The target was an anti-sigma factor antagonist from the Bacteroidota/Chlorobiota group.

Target sequence: MNYTINKIDGIAIFTLNENRLDANISGLVKGEFTALVKENSVRKMVIDLSSVESCDSSGLSTLLVANRLMGSVSGSLRIVCPSKKILTLIKITQLDKVLKLSNSYEEAMSELKLLH

Starting binder: QLDIFIEVLYYFDEDDLGYLARYRIRDIREVVSEDGNEEDRRRLRKIVRRFKRVKEGNYSPKIAHFMLVNILIELQALLREIRRRRRRQ

Backbone model:
Amino acid sequence: MNYTINKIDGIAIFTLNENRLDANISGLVKGEFTALVKENSVRKMVIDLSSVESCDSSGLSTLLVANRLMGSVSGSLRIVCPSKKILTLIKITQLDKVLKLSNSYEEAMSELKLLH
Amino acid sequence: QLDIFIEVLYYFDEDDLGYLARYRIRDIREVVSEDGNEEDRRRLRKIVRRFKRVKEGNYSPKIAHFMLVNILIELQALLREIRRRRRRQ
Repeated sequence: MNYTINKIDGIAIFTLNENRLDANISGLVKGEFTALVKENSVRKMVIDLSSVESCDSSGLSTLLVANRLMGSVSGSLRIVCPSKKILTLIKITQLDKVLKLSNSYEEAMSELKLLH
Repeated sequence: QLDIFIEVLYYFDEDDLGYLARYRIRDIREVVSEDGNEEDRRRLRKIVRRFKRVKEGNYSPKIAHFMLVNILIELQALLREIRRRRRRQ
């Protein structure tokens, strides 16, 4: 699984460099989110899906798990997801009412820097 | 689109479904308050009562999962009906 984790101004940025967020990698992605929250005490996070073109039900579950993990520690999460396919799936499944989606990396970072 | 929605819901575990249902009830309560009629309010009260029963009850994991999926389907149906009526007005 190709990904990077950077930390800028107290914000962890998880960047997925895969074409698909699906069952093949969902378990590993959930493991990384769990470690960031529980082991590295991350309280502000960006999940950058800019390179991801498609997602299945397992991929949606990873995003919901991340949201639940961050919520459990009163943290803040933003998801950068420019893929129209994934956005349509999120809307059909009503996850757009739960997940905070940003149109760009810059928007996500700006919104999180305003939180304290 | 409905079959995709239902497929995704059945994939989620009970914890994820409960988390999603809590958020959806909150959001839909606002829609019902602003745009709903008395029937919509009654439907929402029934759904909320069923959700509380799942959270407080001693249902098997399989039954609780099924109940939560149906709660989410009913919440979607209620929202669609309210929006359909708005468009006709």

All structures and all effects of sequence changes described here were computed, not measured.

## Step 1: positions 1 and 4

Q to F at position 1 and I to M at position 4 were modelled together, and the predicted verdict was a loss. Both original residues, at the binder's tip and in its first helix, had rested against the target's I92. The variant had no reliable placement, and neither swap could be blamed individually.

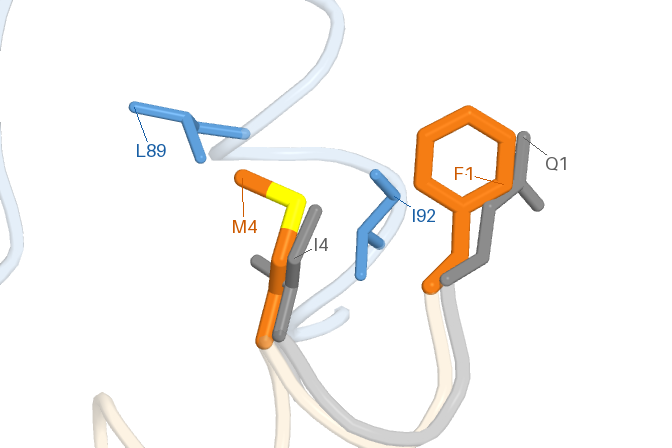
Q1F and I4M near the target's L89 and I92, with old side chains gray, new ones orange and target residues blue. Each close-up shows one of several predicted models, with close polar atoms joined by dashes; the text follows the consensus of the predictions, so the two can differ.

## Step 2: position 8

With V to K at position 8, predicted binding was far weaker than for the incumbent. V8, in helix 1, had nestled against the target's L60 and T93. No convincing complex emerged, probably because a long, charged side chain suited this largely nonpolar spot poorly.

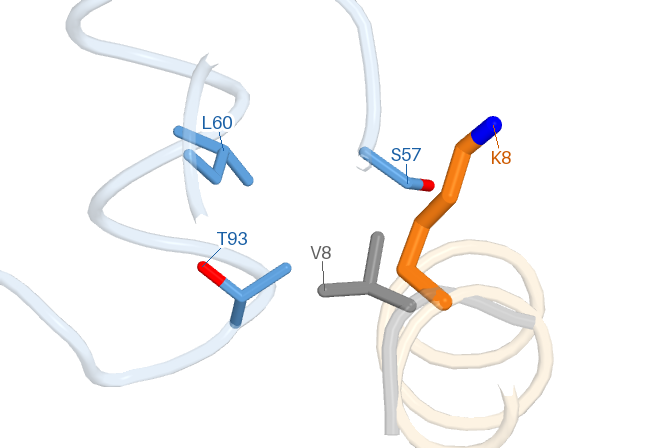
V8K laid onto the earlier design's pose, with the target's S57, L60 and T93.

## Step 3: positions 16 and 76

Given D to E at position 16 and Q to Y at position 76, the variant was expected to surpass the incumbent, and both swaps were kept. In helix 2, D16 had touched the target's L64 and formed a salt bridge with R68. The longer E16 paired with the target's K30 instead, hydrogen-bonded to S61 and touched L64 and V65. In helix 4, Y76 lay against the target's Q94 without glutamine's former hydrogen bond. Either swap might have supplied the gain.

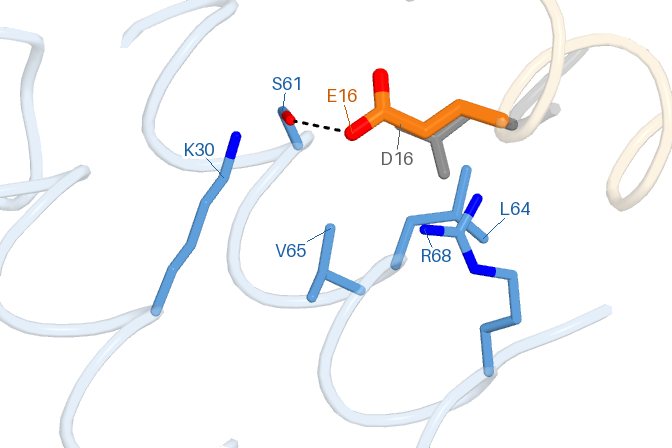
D16E with the target's K30, S61, L64, V65 and R68.

## Step 4: position 11

Introduced into the incumbent, Y to D at position 11 tightened predicted binding and was carried forward. In helix 1, the tyrosine had spread across the target's S57, S58 and S61. Aspartate touched only S57 but hydrogen-bonded to it, while the binder's E16 lost contact with the target's L64. A compact hydrogen-bond acceptor apparently suited this serine-rich patch.

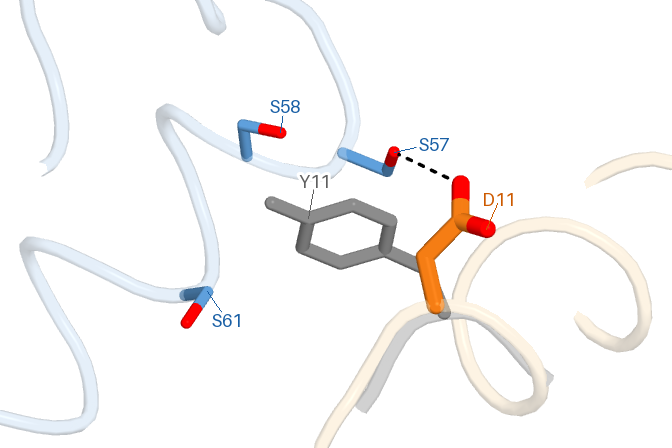
Y11D with the target's S57, S58 and S61.

## Step 5: positions 12 and 83

The model indicated that F to M at position 12, with R to Q at position 83, weakened the interface. From a loop, F12 had covered the target's L60, S61 and L64, whereas methionine reached only L64 and the binder shifted. In helix 4, Q83 removed a positive charge near the target's K97 and only grazed Q94. This step alone could not separate the two effects.

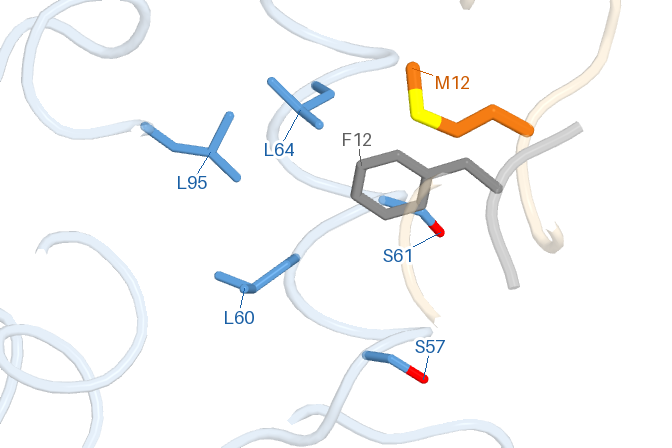
F12M with the target's S57, L60, S61, L64 and L95.

## Step 6: position 24

The binder with R to N at position 24 was predicted to underperform the incumbent. R24, in helix 2, had lain along the target's K97, but asparagine merely brushed Q94 and K97, perhaps for lack of reach. Elsewhere, the binder's Y19 and D27 gained contacts with the target's V98 and K97, respectively, while its E16 lost V65.

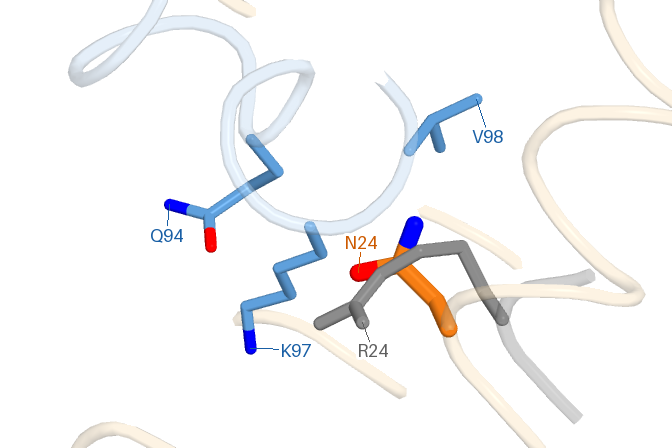
R24N with the target's Q94, K97 and V98.

## Step 7: position 19

For Y to T at position 19, the computed verdict was a large loss. Y19, in helix 2, had leaned on the target's L64, N67 and R68 and hydrogen-bonded to N67. The variant could not be placed with confidence, plausibly because threonine was too short to replace either the ring or its distant hydroxyl.

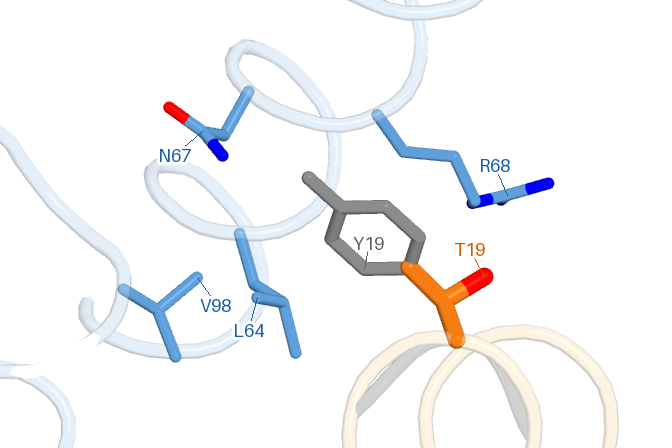
Y19T laid onto the earlier design's pose, with the target's L64, N67, R68 and V98.

## Step 8: position 12

With F to M at position 12 alone, predicted binding was weaker than for the incumbent. As in step 5, methionine kept the target's L64 but lost L60 and S61. Helix 1 shifted: the binder's I4 traded the target's I92 for L89 and T93, its V8 traded T93 for S61, and its D11 lost the hydrogen bond to S57. This swap therefore sufficed for a loss, suggesting that the rigid ring helped hold the binder in register.

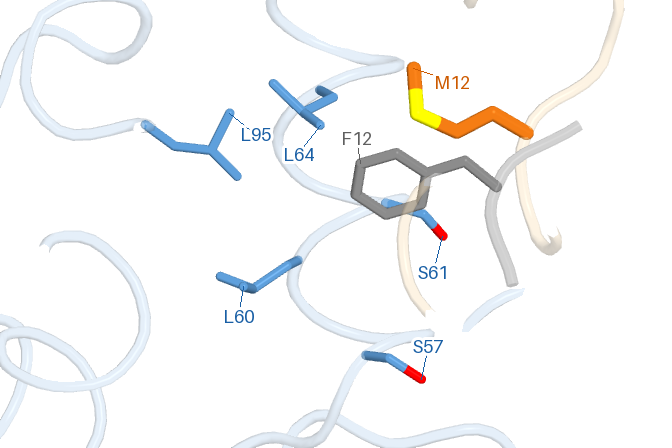
F12M with the target's S57, L60, S61, L64 and L95.

## Step 9: positions 8 and 83

Given V to W at position 8 and R to E at position 83, the variant was expected to fall far short of the incumbent. V8 had fitted among the target's S57, L60 and T93, and R83 had sat near the like-charged K97. No dependable arrangement emerged. Crowding by tryptophan seemed plausible, given the earlier result with lysine, but the charge reversal could also have contributed.

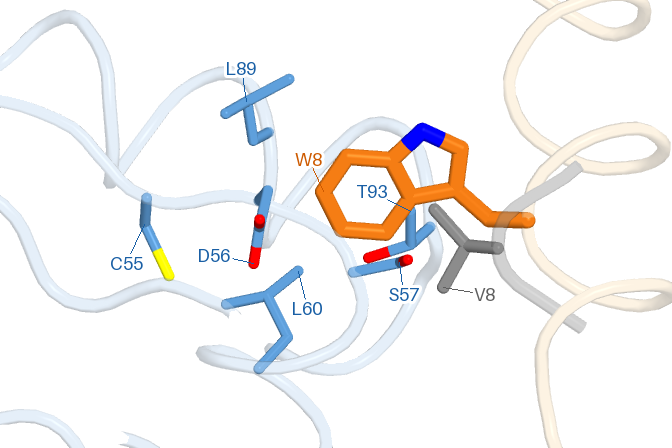
V8W with the target's C55, D56, S57, L60, L89 and T93.

## Step 10: position 62

Placed in the incumbent, K to R at position 62 roughly preserved predicted binding and was not adopted. This helix 4 position stayed positively charged, and neither side chain made a persistent contact with the target.

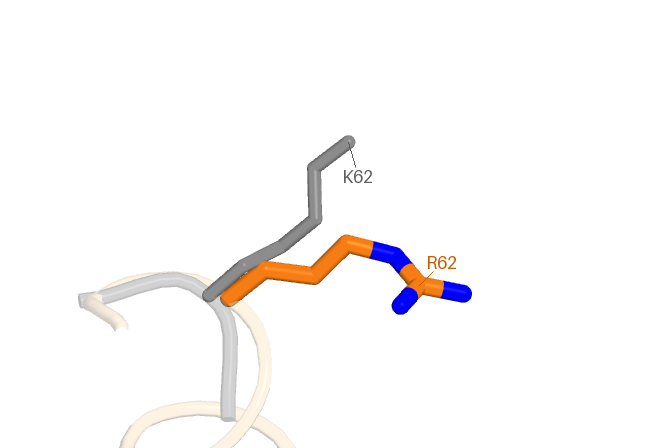
K62R, with no target residue close enough to be drawn.

## Step 11: position 24

According to the model, R to I at position 24 weakened the interface. Isoleucine touched the target's Q94 instead of K97. The binder's D27 gained a salt bridge to K97, but its E16 lost the one to the target's K30 and its L20 left L95. With both asparagine and isoleucine faring worse, arginine's length or charge seemed to matter.

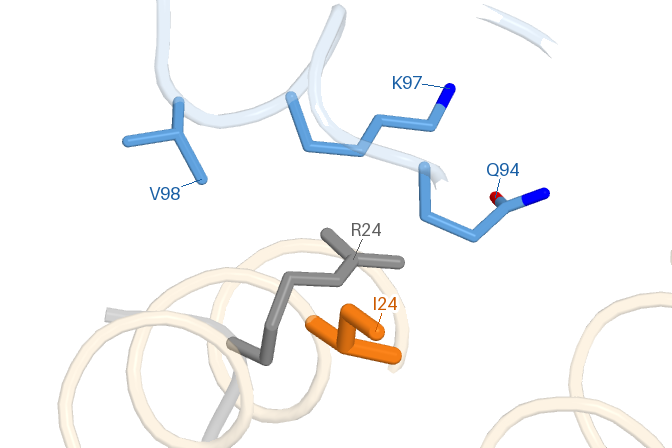
R24I with the target's Q94, K97 and V98.

## Step 12: position 11

The binder with D to L at position 11 was predicted to underperform the incumbent by a wide margin. Leucine could not reproduce aspartate's hydrogen bond to the target's S57, and the binder's placement became uncertain. Even the starting tyrosine had offered a hydroxyl to the target's S58, so this patch appeared to need a polar partner.

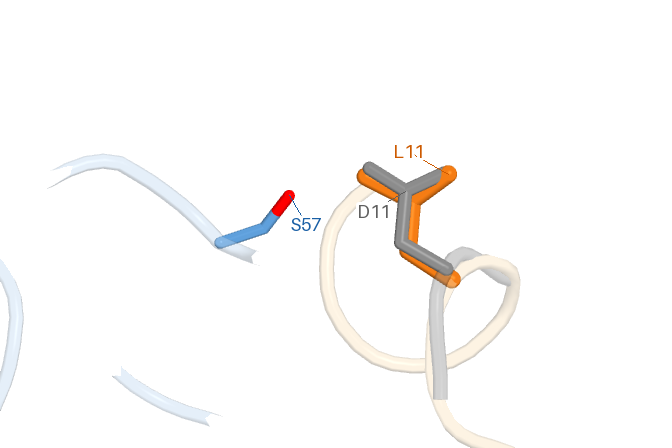
D11L with the target's S57.

## Step 13: position 19

Y to M at position 19 drew a predicted verdict of heavy loss. No trustworthy complex remained to compare with tyrosine's hold on the target's L64, N67 and R68. Methionine offered more reach than threonine, so a long, nonpolar side chain was apparently not enough.

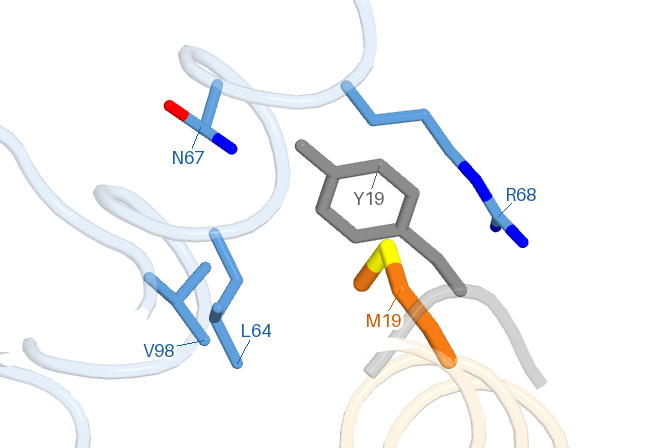
Y19M with the target's L64, N67, R68 and V98.

## Step 14: position 19

With Y to E at position 19, modelled binding was far weaker than for the incumbent. Glutamate might in principle have paired with the target's R68 or N67, yet no credible binding mode appeared. Threonine, methionine and glutamate all lacked tyrosine's combination of flat ring and hydroxyl, the likeliest common explanation.

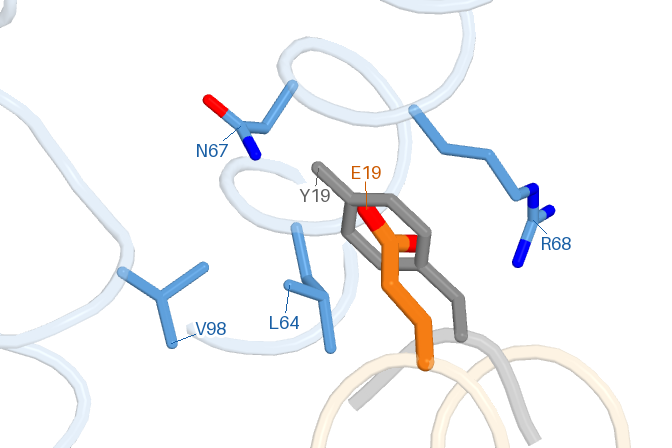
Y19E with the target's L64, N67, R68 and V98.

## Step 15: position 7

Given E to R at position 7, the variant was expected to surpass the incumbent, and it took over. Neither residue at this helix 1 position touched the target consistently, and the binder's neighboring V8 lost contact with the target's L60. The contacts did not explain the gain.

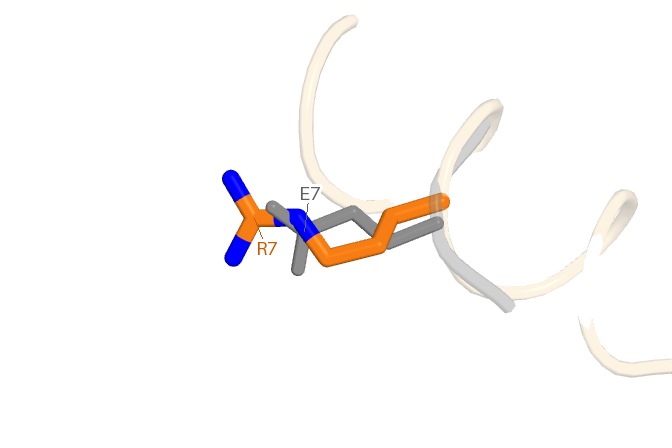
E7R, with no target residue close enough to be drawn.

## Step 16: position 16

Engineered into the incumbent, E to D at position 16 tightened predicted binding, and this reversion was kept. Aspartate gave up the target's K30 and V65, retained the hydrogen bond to S61, and recovered L64 and the salt bridge to R68. The binder's D15 backbone also bonded to R68 and its F5 met the target's Q94, although its R24 lost a hydrogen bond to Q94. The shorter acid seemed to seat helix 2 better. This hinted that Y76 had driven step 3, though the surrounding sequence had since changed.

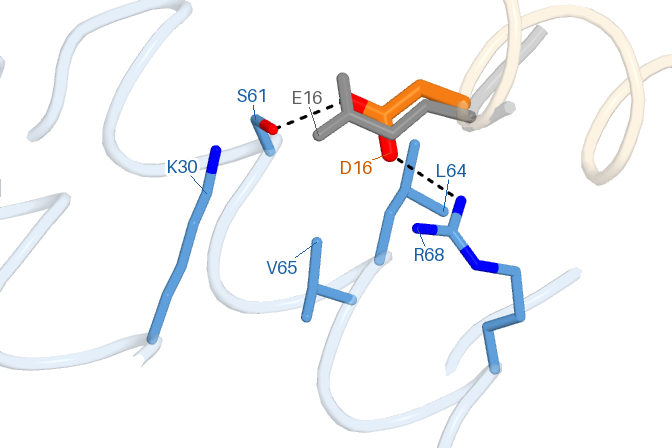
E16D with the target's K30, S61, L64, V65 and R68.

## Step 17: position 13

The model suggested that D to E at position 13 weakened the interface. This loop aspartate had made no lasting target contact, and glutamate only skimmed the target's K30. Hydrogen bonds vanished between the binder's D15 backbone and the target's R68, and between its Y23 and the target's V98 backbone, suggesting an indirect disturbance of helix 2.

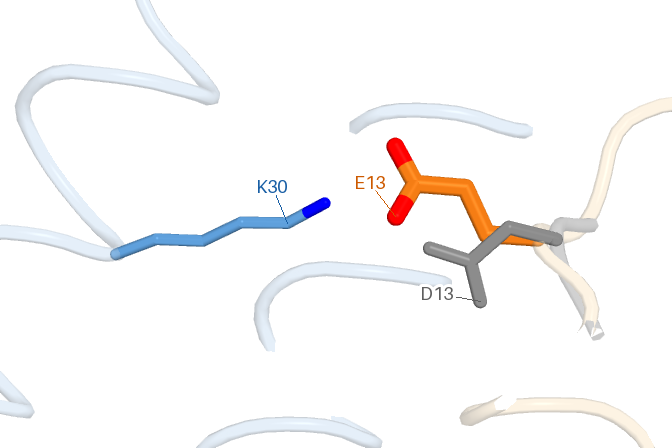
D13E with the target's K30.

## Step 18: position 9

The binder with L to F at position 9 was predicted to underperform the incumbent. In helix 1, leucine had stayed largely clear of the target, whereas phenylalanine reached the target's T93 and the binder's F12 gained S57. However, the binder's Y23 lost its hydrogen bond to the target's V98 backbone, which may have outweighed the added contact.

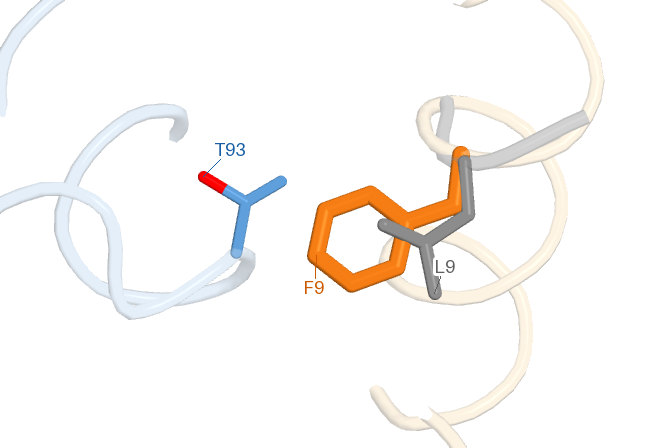
L9F with the target's T93.

## The resulting design

The best design came from step 16 and was predicted to bind far better than the start, with a confidently modelled interface. It carried E to R at position 7, Y to D at position 11 and Q to Y at position 76, with position 16 back at aspartate.

Final binder: QLDIFIRVLYDFDEDDLGYLARYRIRDIREVVSEDGNEEDRRRLRKIVRRFKRVKEGNYSPKIAHFMLVNILIELYALLREIRRRRRRQ

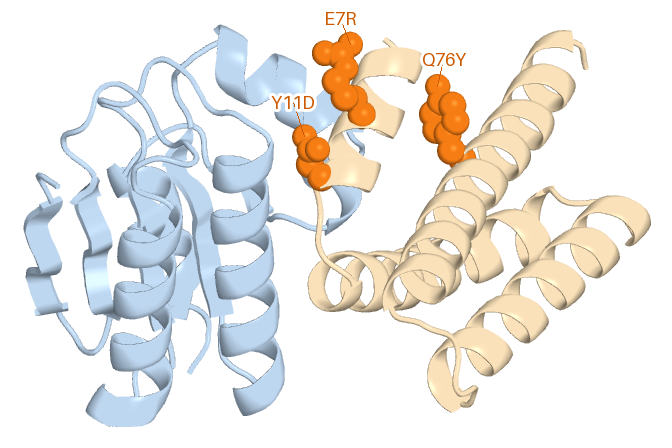
The final complex, with the target pale blue, the binder pale orange and side chains that differ from the start as orange spheres.

The predictions favored a binder anchored by two aromatics: F12 over the target's L60, S61 and L64, and Y19 against L64, N67 and R68. Around them, they favored a small nonpolar residue at binder position 8, aspartate at 11 for the target's S57, aspartate at 16 for S61 and R68, and arginine at 24 alongside K97. The binder's L20 and Y23 met the target's L95 and V98 but were never varied. R7 helped for unclear reasons, and Y76 was never tested alone.

The predictions argued most strongly against replacing the binder's Y19, putting lysine at position 8 or putting leucine at 11. They also discouraged methionine at 12, shorter side chains at 24, and larger ones at 9 and 13, where new contacts came at the expense of existing hydrogen bonds.